Mutating a minibinder against a putative restriction endonuclease domain-containing protein

The target is a bacterial putative restriction endonuclease domain-containing protein, or possibly one domain of it.

Target sequence: MPEDRRYELIEGEFYLVPSPSVIHQRIAANLEAILRDYVREKDCGEVLFAPLDVVLSGQDVVQPDIMFISQERSGIVTDANIQGAPDLVVEVLSPSTAERDRTIKKKLYTRYGVRELWLVNAGVQTIELYSLTEGEEQPPRLFARSARKPLTSSLFEGLKVDLNEVF

Starting binder: GRAERRRIRNAIYDTLPAISRVAKELVSPALTEKWHSVAFHGLMAARGGRYDSRFLRELRRALREARRDLRRDRAAQ

A model of the two together, with the target as the first chain:
Amino acid sequence: MPEDRRYELIEGEFYLVPSPSVIHQRIAANLEAILRDYVREKDCGEVLFAPLDVVLSGQDVVQPDIMFISQERSGIVTDANIQGAPDLVVEVLSPSTAERDRTIKKKLYTRYGVRELWLVNAGVQTIELYSLTEGEEQPPRLFARSARKPLTSSLFEGLKVDLNEVF
Amino acid sequence: GRAERRRIRNAIYDTLPAISRVAKELVSPALTEKWHSVAFHGLMAARGGRYDSRFLRELRRALREARRDLRRDRAAQ
């Protein structure tokens, strides 16, 4: 079995990206499909997913699990990678990366102009939605599967994400 | 072949973080920027599949140079 080490570059430092678990893959695929269907129907942009480099600067190269790029920002999409900030970044948390995603990466996405960050927690079946246009200190909107209320987002008018279809 | 390319890629992924660790220890802003830039371009080449044994040798040479820069930077403290 070949060992495919993947790294992200954050503020000049290399961080190992762990291989996703089966649960991580299922959740990411479910959420990507929901977002992709909406975005294609509304013709409002493009949904992409890892592995794919998002180059934010010469010291910051990340691979978000899922991203949405509006028609307005479509110029950042190149043949090789994404050269700029998506409108949405979704990260499905793992134990080894959760702290980094909540701290360093959230600050990074805020700095470079990502509009929303969704942190998906497989263990407790929640999504924390951060509106980054108000700054990184804003508390997230929290969506839990157990609450049986759909996730909504200002990026996606009319979208209602049933968390039973994600988890 | 495929096994040789995998070995080269793994060695690159050992070398790039080492360069980045040197850059983290530098005090000189110019040297820090230099070695971060080398690490960035190395990562982009590796991700694009644009590497061979010559590229790996050059990257290893860069690491040796970075370590010399660190020694000089520390001596200037």

Every structure and outcome here comes from computational prediction, and none has been measured.

What does P17I do in the binder's first helix, where Pro17 rests against the target's Phe14? The modelled interaction gets stronger, and this becomes the working design. Ile17 touches the target's Tyr7 as well as Phe14. Elsewhere, binder Asn10 settles against target Arg5, while binder Ser20 loses a hydrogen bond to the backbone of target Gly12. Isoleucine probably suits the aromatic patch while sparing the helix the distortion of a proline.

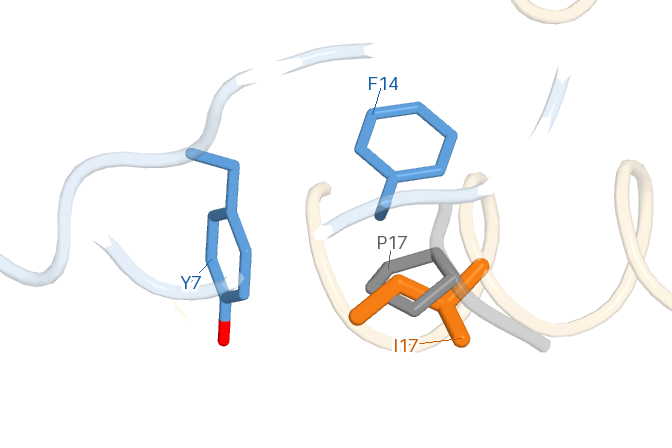
P17I beside target Tyr7 and Phe14, with the old side chain gray, the new one orange and target residues blue. Throughout, dashed lines are the polar contacts of just the one model drawn; the discussion ignores those that don't recur across predictions.

Binder Ile12 has no steady target contact, while His36, in the second helix, lies against the target's Gly12 and Gln59. How do I12A and H36G fare together? The variant is expected to be a weaker binder and is dropped. Ala12 remains out of contact, and Gly36 only grazes target Gly58. Both mutations remove side-chain bulk, which might loosen the binder's fold or its interface, but neither can be singled out.

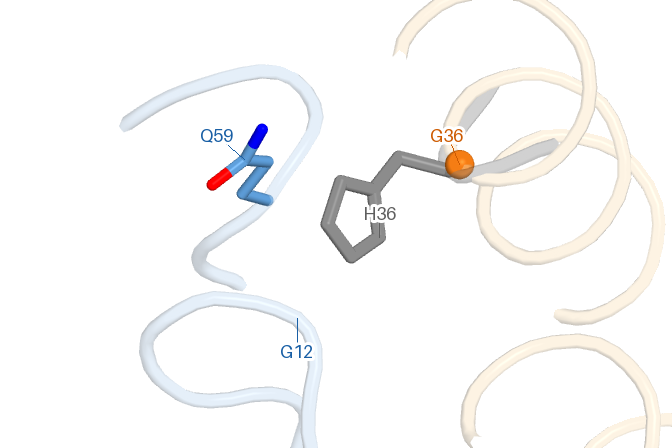
H36G with target Gly12 and Gln59.

What follows from I12V, I17P and E58D, given that only Ile17 holds steady contacts, with the target's Tyr7 and Phe14? The modelled interaction weakens, so the working design stands. Pro17 touches both rings here, and the other two positions stay clear of the target. Binder Ser20 regains its hydrogen bond and Ala39 meets target Phe14, while binder Asn10 loses its packing against target Arg5. These contacts hardly explain the decline, although it fits a cost for returning proline to the helix.

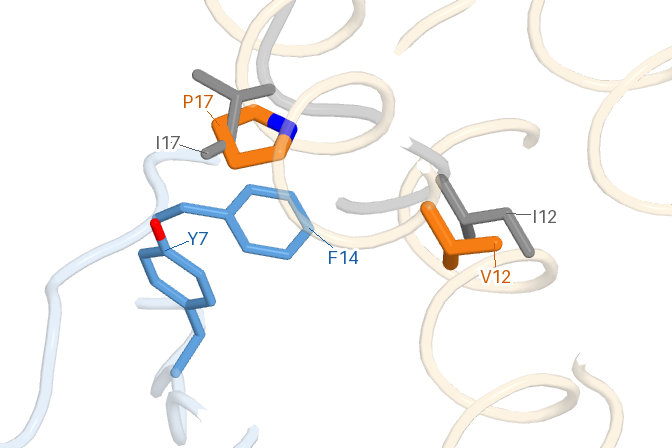
I17P and I12V, shown with target Tyr7 and Phe14.

Binder Asn10 touches target Arg5 and shares a backbone hydrogen bond with it, while binder Lys24 forms a salt bridge with target Glu13. What happens with N10Q and K24Y? Predicted binding becomes much weaker, and both are discarded. Gln10 merely brushes the target's Arg5 and Tyr7, and Tyr24 meets Glu13 without a charge to offer, although binder Ser20 recovers its hydrogen bond. Either lost polar interaction could contribute.

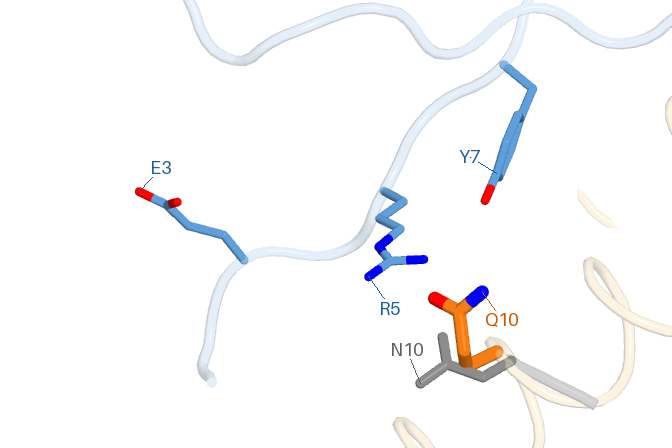
N10Q near target Glu3, Arg5 and Tyr7.

How does R9Y affect the first helix, where Arg9 forms a salt bridge with target Asp4 and a hydrogen bond to the backbone of target Arg5? The modelled interaction is about the same, and the mutation is not kept. Tyr9 preserves the hydrogen bond and leans on the target's Pro2 and Glu3. Binder Arg6 takes over the salt bridge, which may compensate.

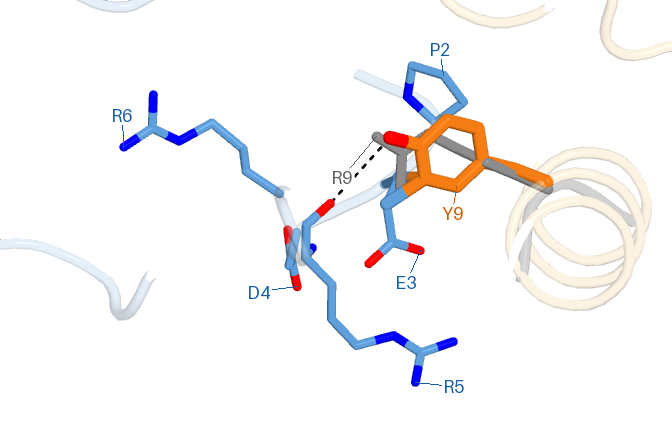
R9Y alongside the target stretch from Pro2 to Arg6.

What if R9E reverses the charge facing target Asp4, while A30E alters a second-helix position with no steady contact? Predicted binding hardly moves, and the working design stays. Glu9 sits near the similarly charged Asp4, and Glu30 remains off the interface. This suggests that the salt bridge at binder position 9 contributes little.

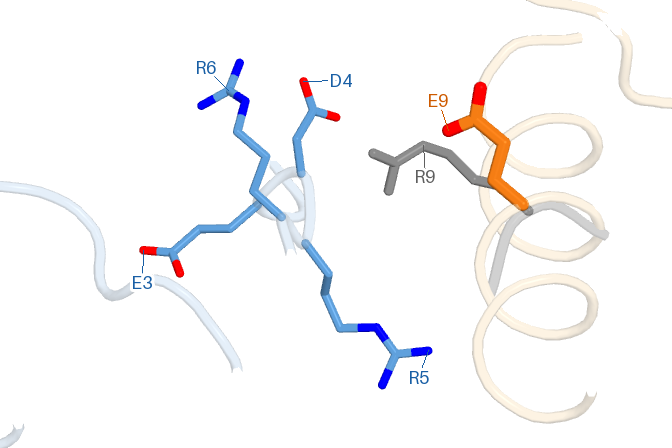
R9E with target Glu3, Asp4, Arg5 and Arg6.

Binder Ile17 covers the target's Tyr7 and Phe14, and Leu43, in the second helix, nestles against the target's Leu9, Phe14 and Val61. What comes of I17L with L43Q? A far weaker binder is expected, and the pair is rejected. The variant cannot be placed reliably on the target, so its contacts are unknown. A polar glutamine in a hydrophobic patch is a plausible cause, though the changed shape at position 17 may also matter.

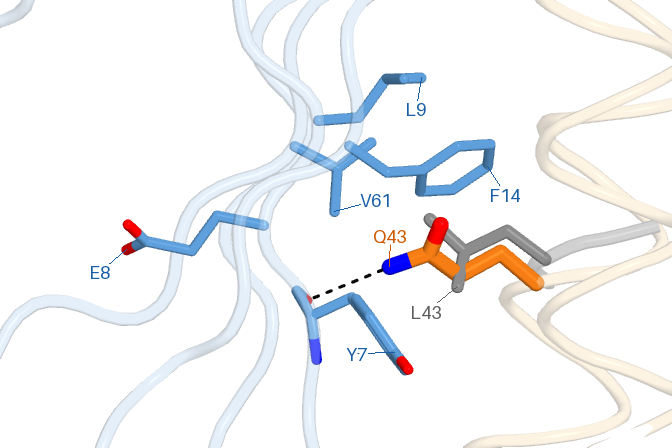
L43Q among target Tyr7, Leu9, Phe14 and Val61.

In the second helix, Ala39 skims target Phe14, while Arg47 forms a hydrogen bond to the backbone of target Tyr7 and a salt bridge with target Asp53. What do A39Q and R47Y do? They weaken the modelled interaction greatly and are left behind. No dependable binding arrangement emerges. Tyrosine cannot reproduce arginine's charge pairing, and glutamine may crowd Phe14, but this step does not separate the two effects.

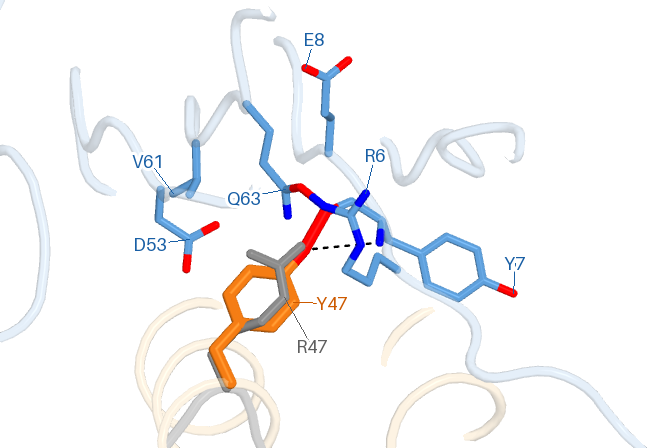
R47Y with target residues including Tyr7, Asp53 and Val61.

How does the binder respond to N10D, H36R and E65A, where Asn10 engages target Arg5, His36 touches the target's Gly12 and Gln59, and Glu65 lies clear in the third helix? Its predicted binding is essentially unchanged, and none is adopted. Asp10 trades the backbone hydrogen bond for a salt bridge with Arg5, Arg36 touches and hydrogen-bonds to Gln59, and Ala65 stays clear. The new polar contacts may roughly balance what is lost.

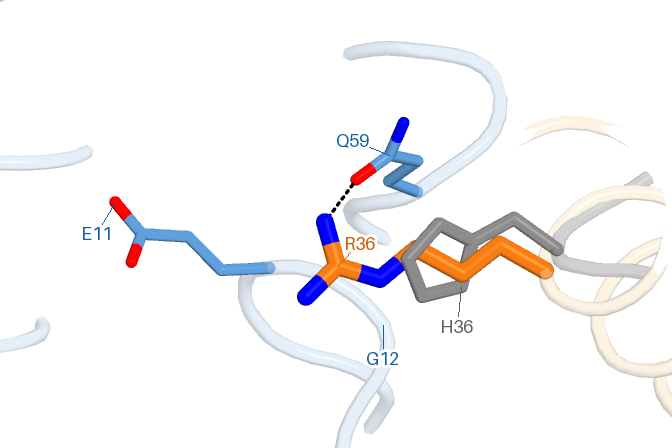
H36R near target Glu11, Gly12 and Gln59.

Binder Asp14 pairs with target Arg5, Ile17 lies on the target's Tyr7 and Phe14, and Arg47 holds the target's Asp53 and Tyr7 backbone. Where do D14A, I17Q and R47E lead? The modelled interaction gets much weaker, leaving the working design in place. The complex is too uncertain to show contacts. Removing a salt bridge, making a hydrophobic contact polar and pointing an acid toward Asp53 could each be costly.

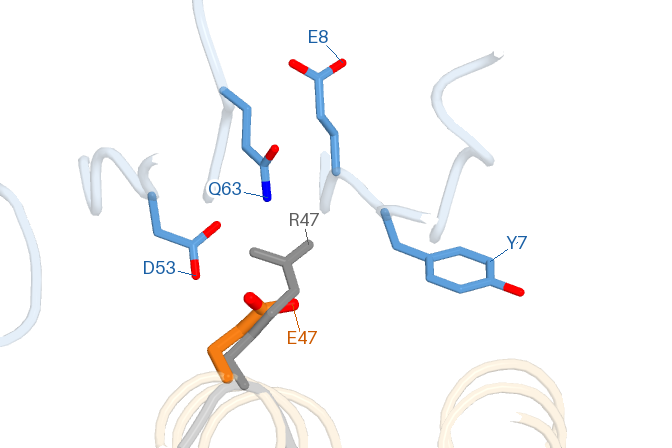
R47E with target Tyr7, Glu8, Asp53 and Gln63.

What is the effect of S20A and T32A, when Ser20 sits against target Phe14 and Thr32, in the second helix, has no lasting target contact? The result is expected to be a stronger binder and becomes the working design. Ala20 still touches Phe14, and Ala32 stays off the target, so the contacts offer no clear explanation. Alanine favors helices and may suit the aromatic ring better than serine, but either mutation could be responsible.

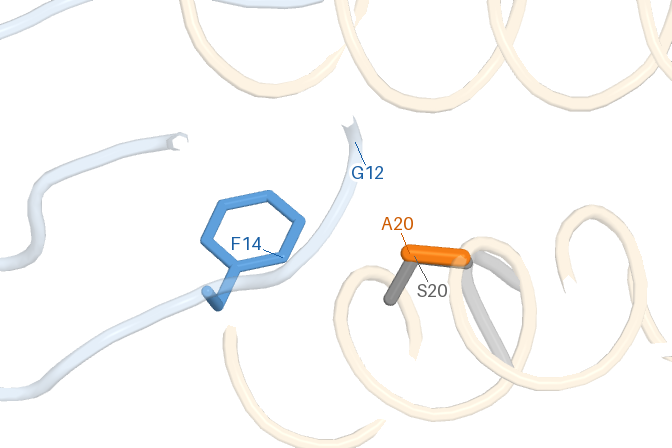
S20A beside target Gly12 and Phe14.

What about A20L alone, which enlarges the side chain resting on target Phe14? Predicted binding weakens sharply, so Ala20 stays. The leucine variant has no trustworthy placement on the target. Since serine and alanine both fit here, the likely explanation is a space too tight for leucine.

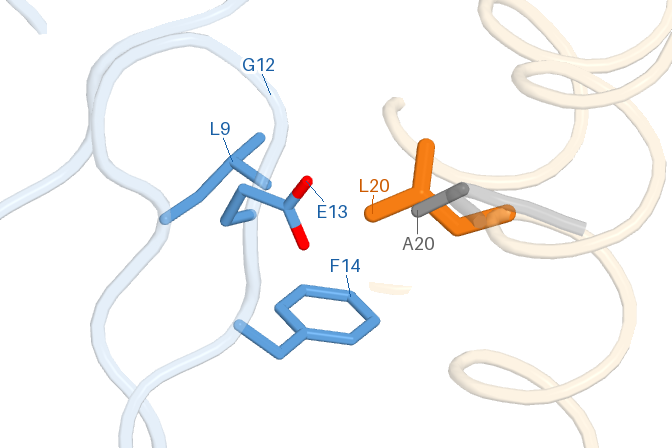
A20L among target Leu9, Gly12, Glu13 and Phe14.

Binder Leu43 contacts the target's Leu9, Phe14 and Val61, its neighbor Met44 also meets Val61, and Arg47 links to the target's Tyr7 and Asp53. How do L43M, M44A and R47I turn out? This variant is expected to bind far more weakly and is set aside. Its position on the target is unresolved. Disturbed hydrophobic packing and the loss of arginine's polar bonds are both plausible causes.

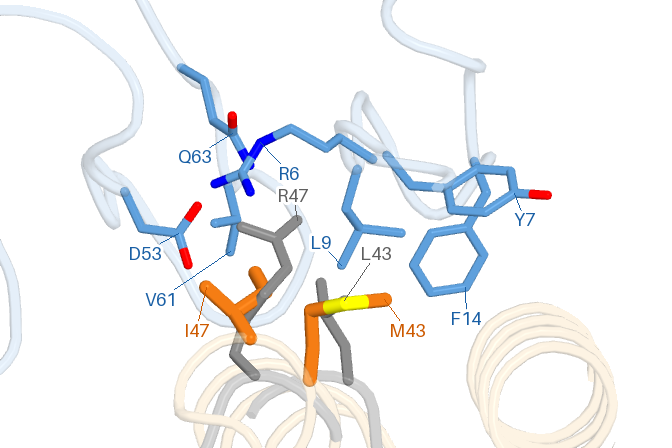
R47I and L43M with target residues including Tyr7, Leu9, Phe14, Asp53 and Val61.

Neither Ala30 in the binder's second helix nor Ala62 in its third steadily touches the target. What do A30R and A62D bring? The modelled interaction holds about level, and neither is carried forward. Both new side chains stay off the interface, which probably explains the tolerance, although binder Arg9 loses some packing against target Asp4.

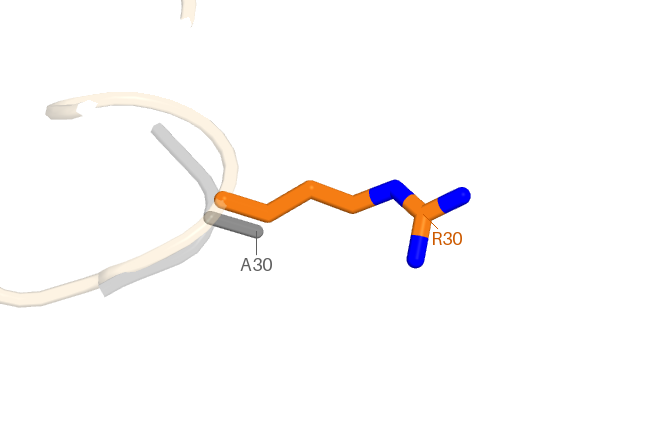
A30R, with no target residue close enough to draw.

Binder Lys24 pairs with target Glu13, Phe40 fits against the target's Leu9, Val55, Gly58 and Val61, and Arg47 bonds to the target's Tyr7 and Asp53. What results from K24M, F40M and R47Y? The modelled interaction is much weaker, and the working design remains. The new contacts cannot be read with confidence. Two salt-bridging charges and a well-surrounded aromatic ring disappear at once, and any of these losses might matter.

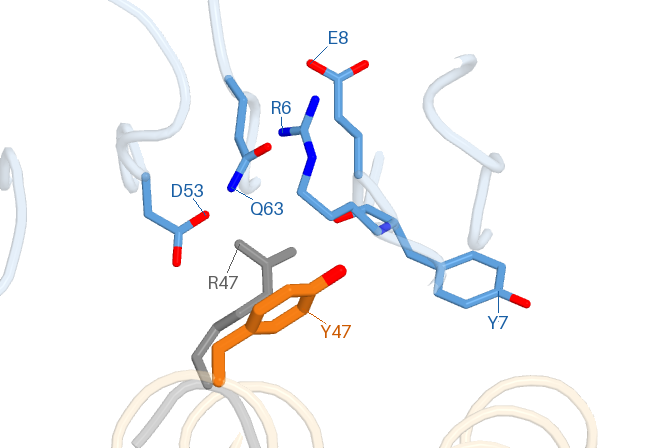
R47Y, with the variant laid onto the earlier design's pose, near target Arg6, Tyr7, Glu8, Asp53 and Gln63.

Binder Arg9 engages the target's Asp4 and Arg5 backbone, His36 rests on the target's Gly12 and Gln59, and Ala46, in the second helix, has no steady contact. What do R9K, H36G and A46I do together? The modelled interaction strengthens, and all three join the working design. Lys9 keeps only the salt bridge, Gly36 just reaches target Gly58, and Ile46 stays clear. Binder Arg7 now touches target Pro2, and binder Asn10 gains backbone hydrogen bonds with the target's Glu3 and Arg5. The first helix may be seated better, but no single mutation can take the credit.

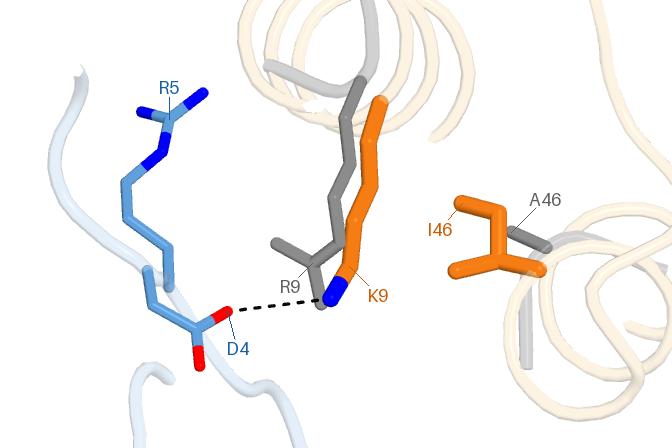
R9K and A46I, shown with target Asp4 and Arg5.

The best design overall carries R9K, P17I, S20A, T32A, H36G and A46I. Its interface is confidently predicted, and it is expected to be a far stronger binder than the starting design.

Final binder: GRAERRRIKNAIYDTLIAIARVAKELVSPALAEKWGSVAFHGLMAIRGGRYDSRFLRELRRALREARRDLRRDRAAQ

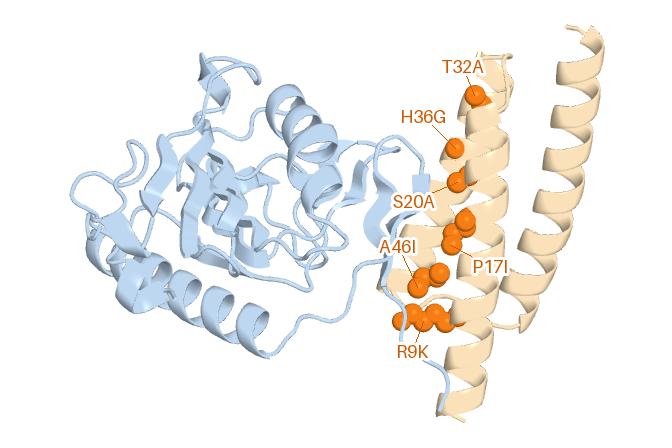
The whole final complex, with the target pale blue, the binder pale orange and side chains that differ from the start as orange spheres.

For this target, the predictions favor a hydrophobic face over the strand residues Tyr7, Leu9, Phe14, Val55 and Val61. The binder supplies it with aromatic Tyr13 and Phe40, nonpolar Leu16, Ile17, Leu43 and Met44, and small alanines at 20 and 39. Polar contacts surround this face: binder Arg47 holds the target's Asp53 and Tyr7 backbone, binder Asn10 and Asp14 engage target Arg5, and binder Lys24 reaches the target's Glu11 backbone and Glu13. Binder positions 9 and 30 tolerate varied side chains, and position 36 need not be histidine.

The predictions disfavor bulk at binder position 20 and proline at 17, the two lessons supported by single mutations. They also argue against making the hydrophobic face polar or replacing Arg47. Every variant lacking that arginine is expected to bind far more weakly, although each carries other mutations too.